The target is a BrnT family toxin from Verrucomicrobiota, or possibly one domain of it.

Target sequence: MEFDWINSPAGLGDLTPREVEETFEDPFSIRLLPELDDSSDARYFILGRAVSGKLLFTVFWTDGKRYRIIQSRVMTEAEAGFYERKNAELNN

Starting minibinder: SPLTREEMRRRLREVAEAGGLEGSLGVFEFLEYLIEEGEITREQITDYLDLLYGPPDDPRVSAKNRRRFRIMRNALLAVYREMQAAQ

Here is the predicted structure of the unmutated complex.
């Protein structure tokens, strides 16, 4: 997994690139995608937890090997609720 | 009378299958949760759709994918309207 921060347009505010990368390593992350397999047009959401415990909503591109971050921010309360509910359904 | 969740999922599945966008059903589950729990507005729904699919008529998206995304976007917005009418 290789992140292309040079071509990522994200203003991260107080988030660091490492925090964003950590959420892709979250075994409980939820990836929401339109399943386009042939286009650089595809954009994906990931809901994931950083090592610090921050819950991040991230919009990204990938070709399966390289990842470009379009936007990343702390989840809203509603988004965090979805993350926790889906993980409770899948893990218990 | 309002549509059930299962009826809404069925309609979205039909549209997604017709357009080759079956992965978008997870997006529906996410938005459905936000609508029911977060009192989310139509503008906020369109913001999520613009993040995922690009804004309408985005010149960076191919013409083929713009048509597919428009169909799916319109289907999701129609479901949103039906969910709001049921509340």
């Amino acid at each position: 997994m290789e992140f292309d921060w040079i071509n990522s347009p994200a203003g991260l505010g107080d988030l660091t690139p490492r925090e964003v990368e950590e959420t892709f390593e979250d075994p409980f992350s939820i990836r929401l995608l339109p399943e386009l397999d042939d286009s650089s047009d595809a954009r994906y959401f990931i809901l994931g937890r950083a090592v610090s415990g921050k819950l991040l909503f991230t919009v990204f591109w990938t070709d399966g090997k390289r990842y470009r971050i379009i936007q990343s921010r702390v989840m809203t309360e509603a988004e965090a609720g979805f993350y926790e509910r889906k993980n409770a359904e899948l893990n218990n | 009378s309002p549509l059930t969740r299962e009826e809404m999922r069925r309609r979205l599945r039909e549209v997604a299958e017709a357009g080759g966008l079956e992965g978008s059903l997870g997006v529906f589950e996410f938005l459905e949760y936000l609508i029911e729990e977060g009192e989310i507005t139509r503008e906020q729904i369109t913001d999520y759709l613009d993040l995922l699919y690009g804004p309408p008529d985005d010149p960076r998206v191919s013409a083929k994918n713009r048509r597919r995304f428009r169909i799916m976007r319109n289907a999701l917005l129609a479901v949103y309207r039906e969910m709001q009418a049921a509340q």

All structures and binding effects described here are computed predictions, and none is an experimental measurement.

The first design made the change D50T in the binder's third helix, where the aspartate had formed a backbone hydrogen bond with the target's R43. It was predicted to improve binding. The threonine only grazed R43, and the binder's F69 lost its contact with target L36, so the contacts do not explain the gain. This design became the template, the best sequence so far and the base for further changes.

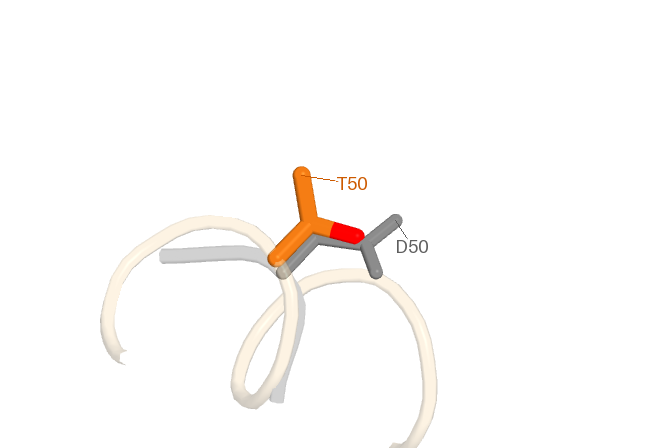
The D50T site, with no target residue near enough to draw; close-ups show the old side chain in gray, the new one in orange and target residues in blue. The close-ups each come from a single predicted structure, whose polar contacts are dashed; the text goes by what most predictions agree on, which may be fewer bonds.

E39Q removed the charge from a binder loop residue that had no steady contact with the target. Predicted binding was weaker. The glutamine settled against target A78, but that added contact gives no clear reason for the loss, and the template kept E39.

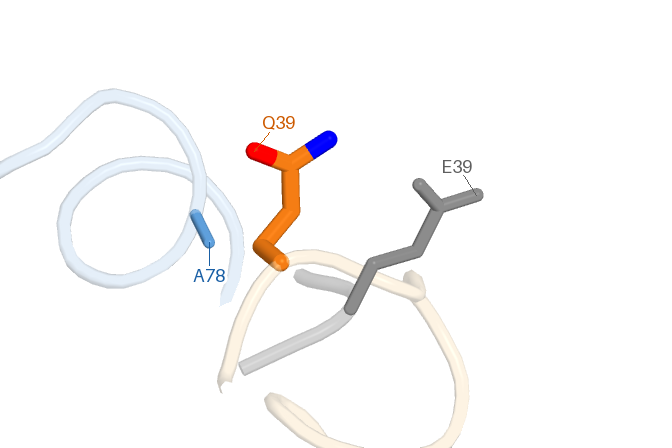
E39Q beside target A78.

F30M altered a residue in the binder's second helix whose ring lay against target L32, F45, L47, F57, E79 and F82, a largely hydrophobic patch. This change was predicted to impair binding severely. Methionine still reached L32, F45 and F82 but lost L47, F57 and E79. A slim, flexible chain probably cannot cover this surface as a broad ring does.

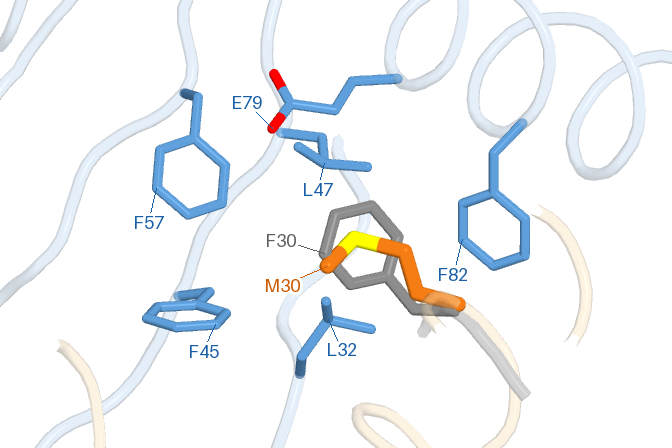
F30M with target L32, F45, L47, F57, E79 and F82.

Next came L52V+G54R+R60M. In the template, the binder's L52 rested on target Y44 and F45, while its loop residues G54 and R60 had no lasting contacts. The design was predicted to bind more weakly. Valine touched target P34 and F45 but not Y44, and the methionine brushed target D41. The new arginine packed against D41 but also sat near the target's positively charged R43. Either the shorter side chain at 52 or charge repulsion could have contributed.

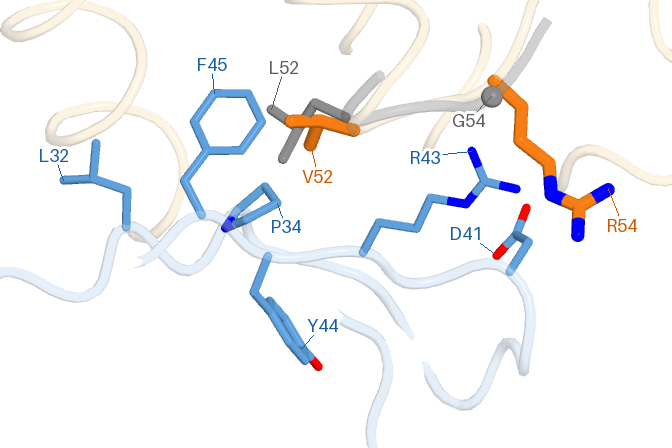
L52V and G54R among target L32, P34, D41, R43, Y44 and F45.

F30M+L52Y+K64R combined changes to the binder's F30 on the hydrophobic patch, its L52 on target Y44 and F45, and its K64, which formed a salt bridge with target D37. Together they were predicted to impair binding. Methionine again covered less of the patch. Tyrosine packed on target L33 and F45 and hydrogen-bonded to the L33 backbone, while arginine kept the salt bridge. The loss was milder than with F30M alone, so one or both companions may have partly compensated.

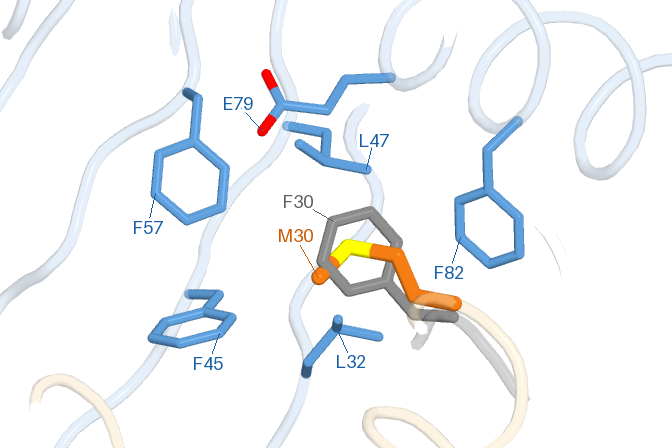
F30M in the combined design, with target L32, F45, L47, F57, E79 and F82.

In G20R+L52E+N65Y, the replaced binder residues were a glycine skimming target E35, the leucine on target Y44 and F45, and an asparagine hydrogen-bonded to target D41. Much weaker binding was predicted. The binder shifted position, its new arginine met target L90, and neither the glutamate nor the tyrosine found a steady partner. Losing both hydrophobic packing and a hydrogen bond may have loosened it, though the changes cannot be judged separately here.

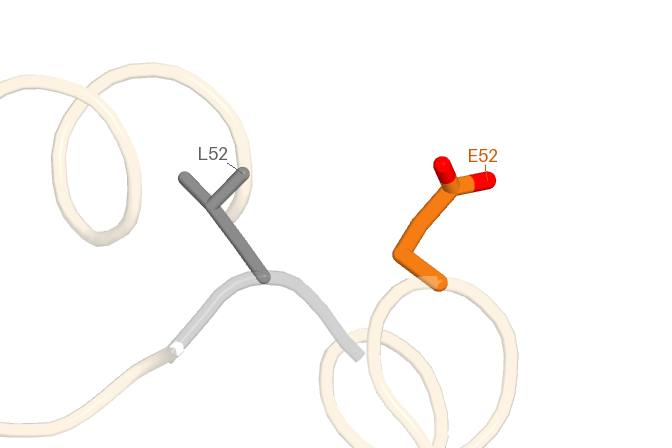
The L52E site, with the template superimposed on the variant and no target residue near enough to draw.

L52D changed only that leucine on target Y44 and F45. It was predicted to impair binding greatly. The aspartate left both aromatic residues and touched target I70 instead. A short, charged side chain is probably a poor partner for those rings, which suggests that L52E also contributed to the previous loss.

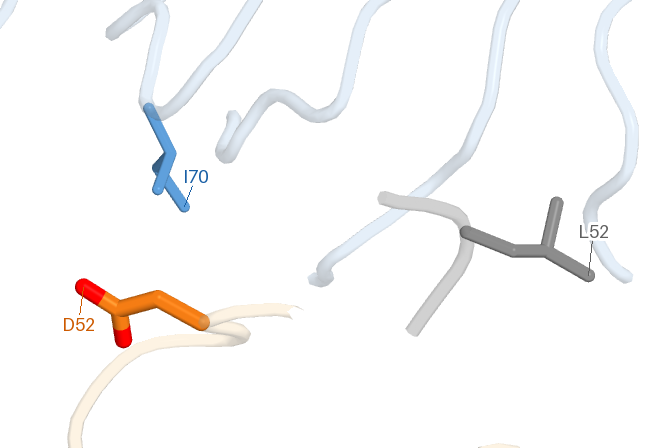
L52D near target I70, with the template superimposed on the variant.

F30R put arginine in place of the binder's ring on the hydrophobic patch. This design was predicted to bind far more weakly, and no reliable bound arrangement emerged. Its contacts are therefore unknown, but burying a charge among leucines and phenylalanines would be expected to be costly.

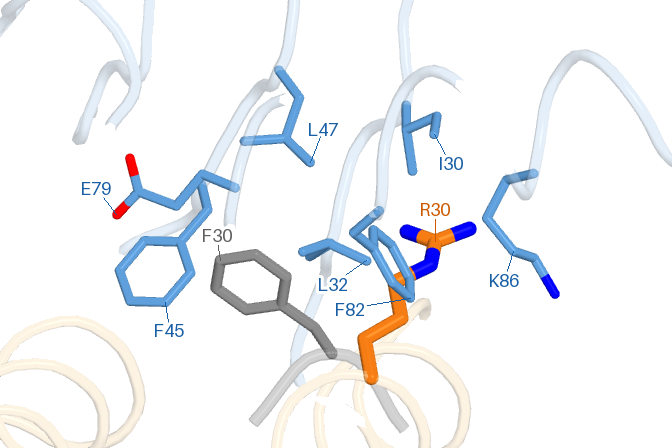
F30R laid onto the template's pose, with target I30, L32, F45, L47, E79, F82 and K86.

The binder's Y48, in the third helix, packed against target F45 and F57 and hydrogen-bonded to target E79. Changing it through Y48V was predicted to impair binding sharply. Again, the binder could not be placed with confidence. Valine has neither the reach of the ring nor its hydroxyl, so it probably gave up the packing and the hydrogen bond at once.

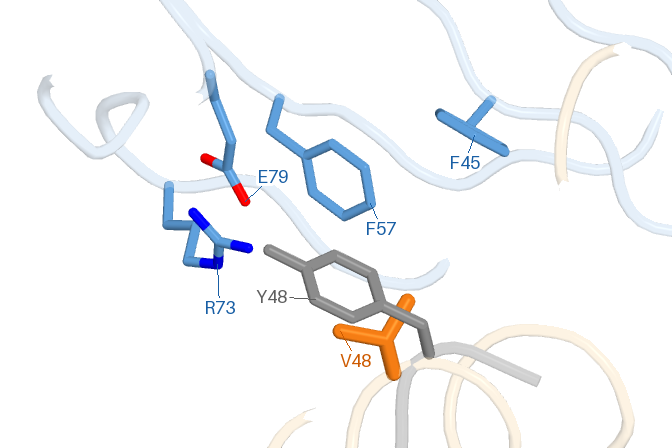
Y48V with target F45, F57, R73 and E79.

G23N added a side chain to a binder loop that lightly touched target L33, P34 and E35. Predicted binding was essentially unchanged. The asparagine packed against P34 and E35, so there seems to be room here, but filling it brought no evident benefit. The template kept its glycine.

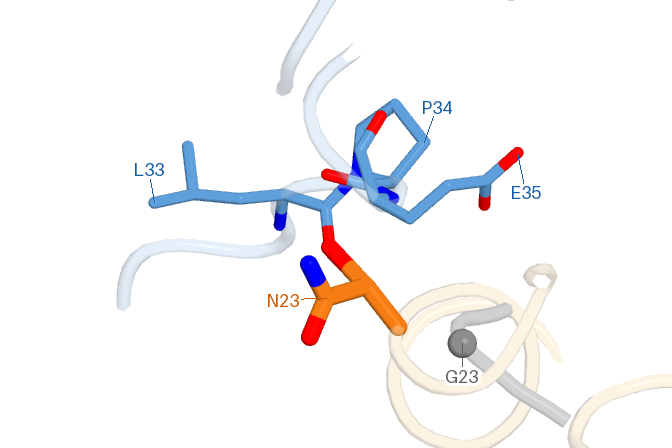
G23N beside target L33, P34 and E35.

G19H+E22L+S24A changed the same stretch of the binder. G19 and E22 had no steady target contacts, and S24 just reached target L33 and P34. The design was predicted to bind more tightly and became the new template, retaining D50T. Histidine made no lasting contact, leucine grazed target E35, and alanine grazed L33, P34 and E35. Hydrogen bonds appeared from the binder's G23 backbone to target E35, and between the backbones of binder L52 and target R43. Removing a negative charge near E35 may have helped the loop settle, but no single change can take the credit.

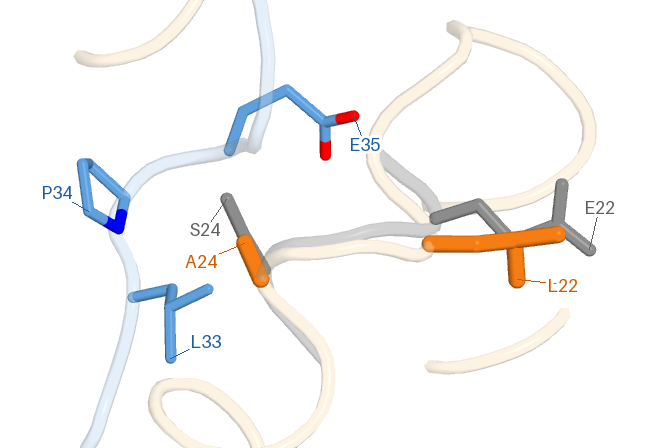
S24A and E22L with target L33, P34 and E35.

L31F enlarged a residue in the binder's second helix that had no steady contact with the target. This was predicted to impair binding. The phenylalanine found no target partner either, while its neighbor F30 lost contact with target F45 and F57. The extra bulk may have disturbed the binder's own packing and moved F30 off part of the patch.

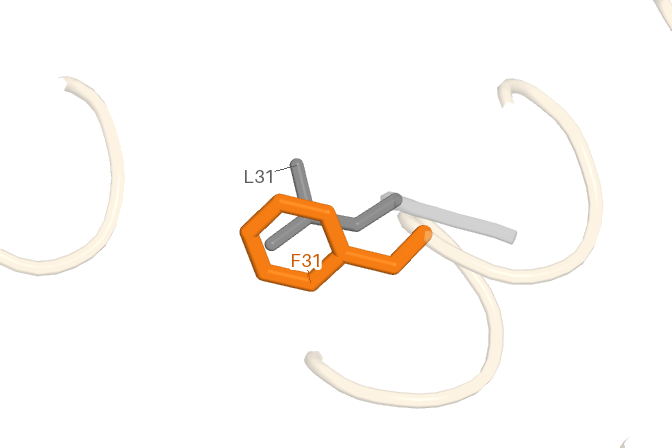
The L31F site, with no target residue near enough to draw.

M8I+E39Q+Q44K involved binder residues with little presence at the interface: only E39 touched the target, lightly, at A78. The changes were predicted to leave binding about the same, and were not kept. None of the new side chains made a steady target contact. The earlier cost of E39Q was not apparent, perhaps because the template or the accompanying changes differed.

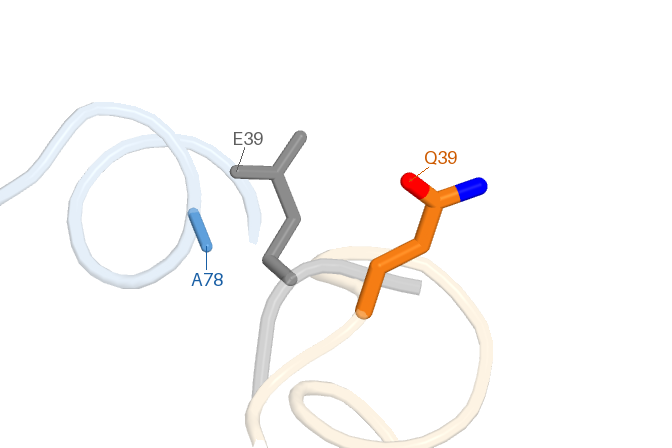
E39Q in the combined design, with target A78.

E14A+L34A+E39Q changed the binder's E14, which had no steady target contact, its L34, which lay against target A78 and E79, and its E39, at the edge of A78. The prediction was for far weaker binding. A14 made no lasting contact, A34 barely reached A78, and Q39 packed against A78. The binder's F30 also lost target F45. Lost leucine packing was a plausible cause, although this design alone could not establish that.

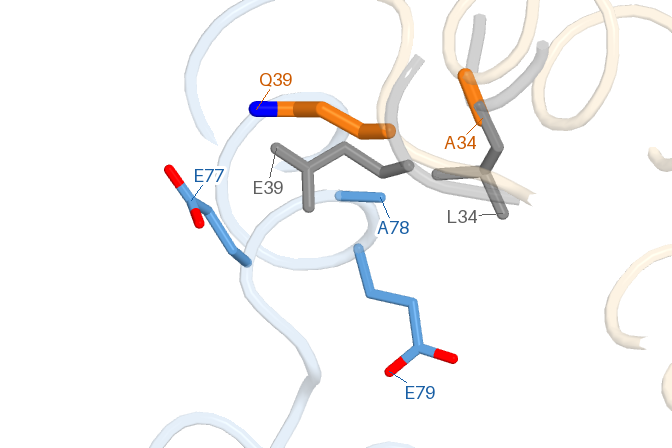
E39Q and L34A with target E77, A78 and E79.

F30L tried a branched hydrophobic side chain in place of the binder's ring on the patch. It was predicted to bind more weakly than the template. Leucine held on to target L32 and F82 but lost F45, L47, F57 and E79. As with methionine, being hydrophobic was apparently not enough without the ring's size and shape.

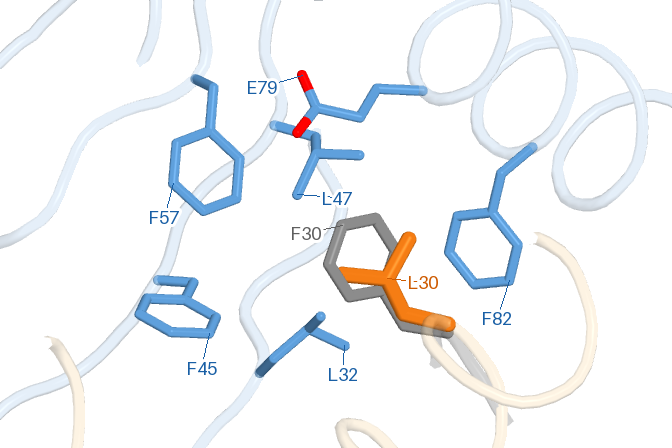
F30L with target L32, F45, L47, F57, E79 and F82.

L34A, on its own, shortened the binder's leucine on target A78 and E79. This change was predicted to impair binding heavily. Alanine scarcely touched A78, and the binder's F30 gained contact with A78 while losing target L32 and F45. The leucine probably both supplies packing and keeps F30 in position. Its removal would be enough to account for the large loss with E14A+L34A+E39Q.

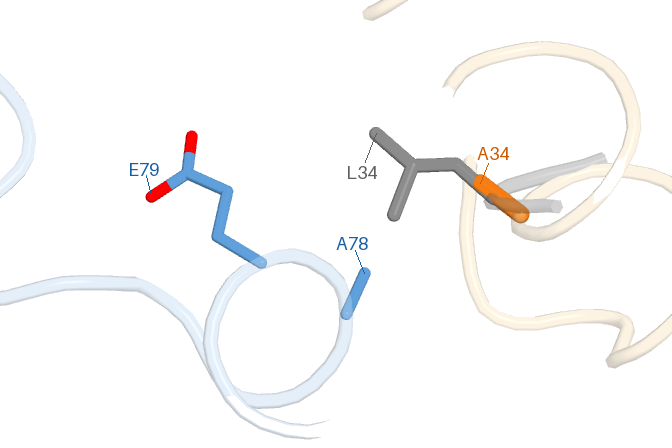
L34A beside target A78 and E79.

E29L replaced a glutamate in the binder's second helix that formed a salt bridge with target K86. Binding was predicted to be much weaker. Leucine could not pair with the lysine and only brushed target F82, so it probably offered too little packing to make up for the lost charge attraction.

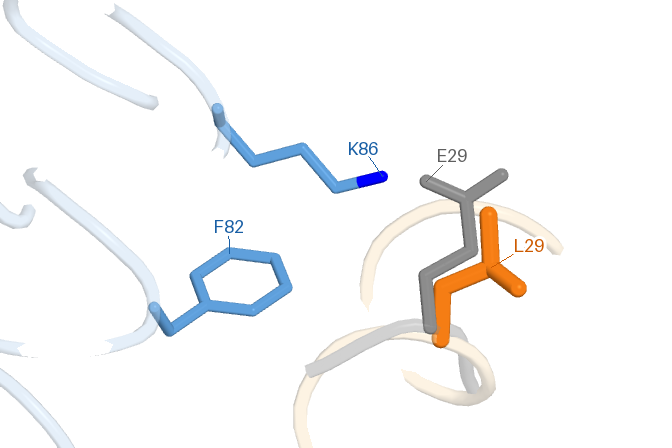
E29L with target F82 and K86.

The best design overall was D50T+G19H+E22L+S24A, which was predicted to bind much more tightly than the starting minibinder, with a confidently modelled interface.

Final sequence: SPLTREEMRRRLREVAEAHGLLGALGVFEFLEYLIEEGEITREQITDYLTLLYGPPDDPRVSAKNRRRFRIMRNALLAVYREMQAAQ

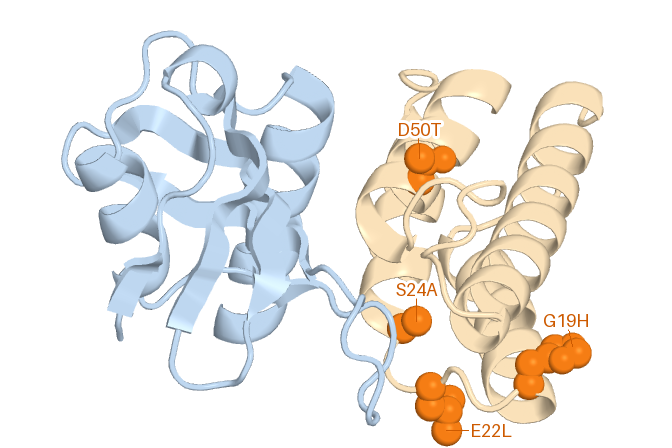
The final complex, with the target in pale blue, the binder in pale orange and the side chains that differ from the start as orange spheres.

For this target, the predictions favor a binder that covers the hydrophobic surface around target L32, F45, L47, F57 and F82 with large nonpolar side chains. That means phenylalanine at binder position 30, tyrosine at 48 to pack and hydrogen-bond to target E79, leucine at 34 against target A78 and E79, and leucine at 52 beside target F45. At the rim, they favor glutamate at binder position 29, paired with target K86.

The predicted gains came from outside that core: threonine at binder position 50, and histidine, leucine and alanine together at 19, 22 and 24, around the loop facing target L33 to E35. The changes to avoid, by the same predictions, are shrinking the binder's side chains at 30, 34 or 48, placing a charge at 30 or an acidic residue at 52, adding bulk at 31, and giving up the salt bridge at 29.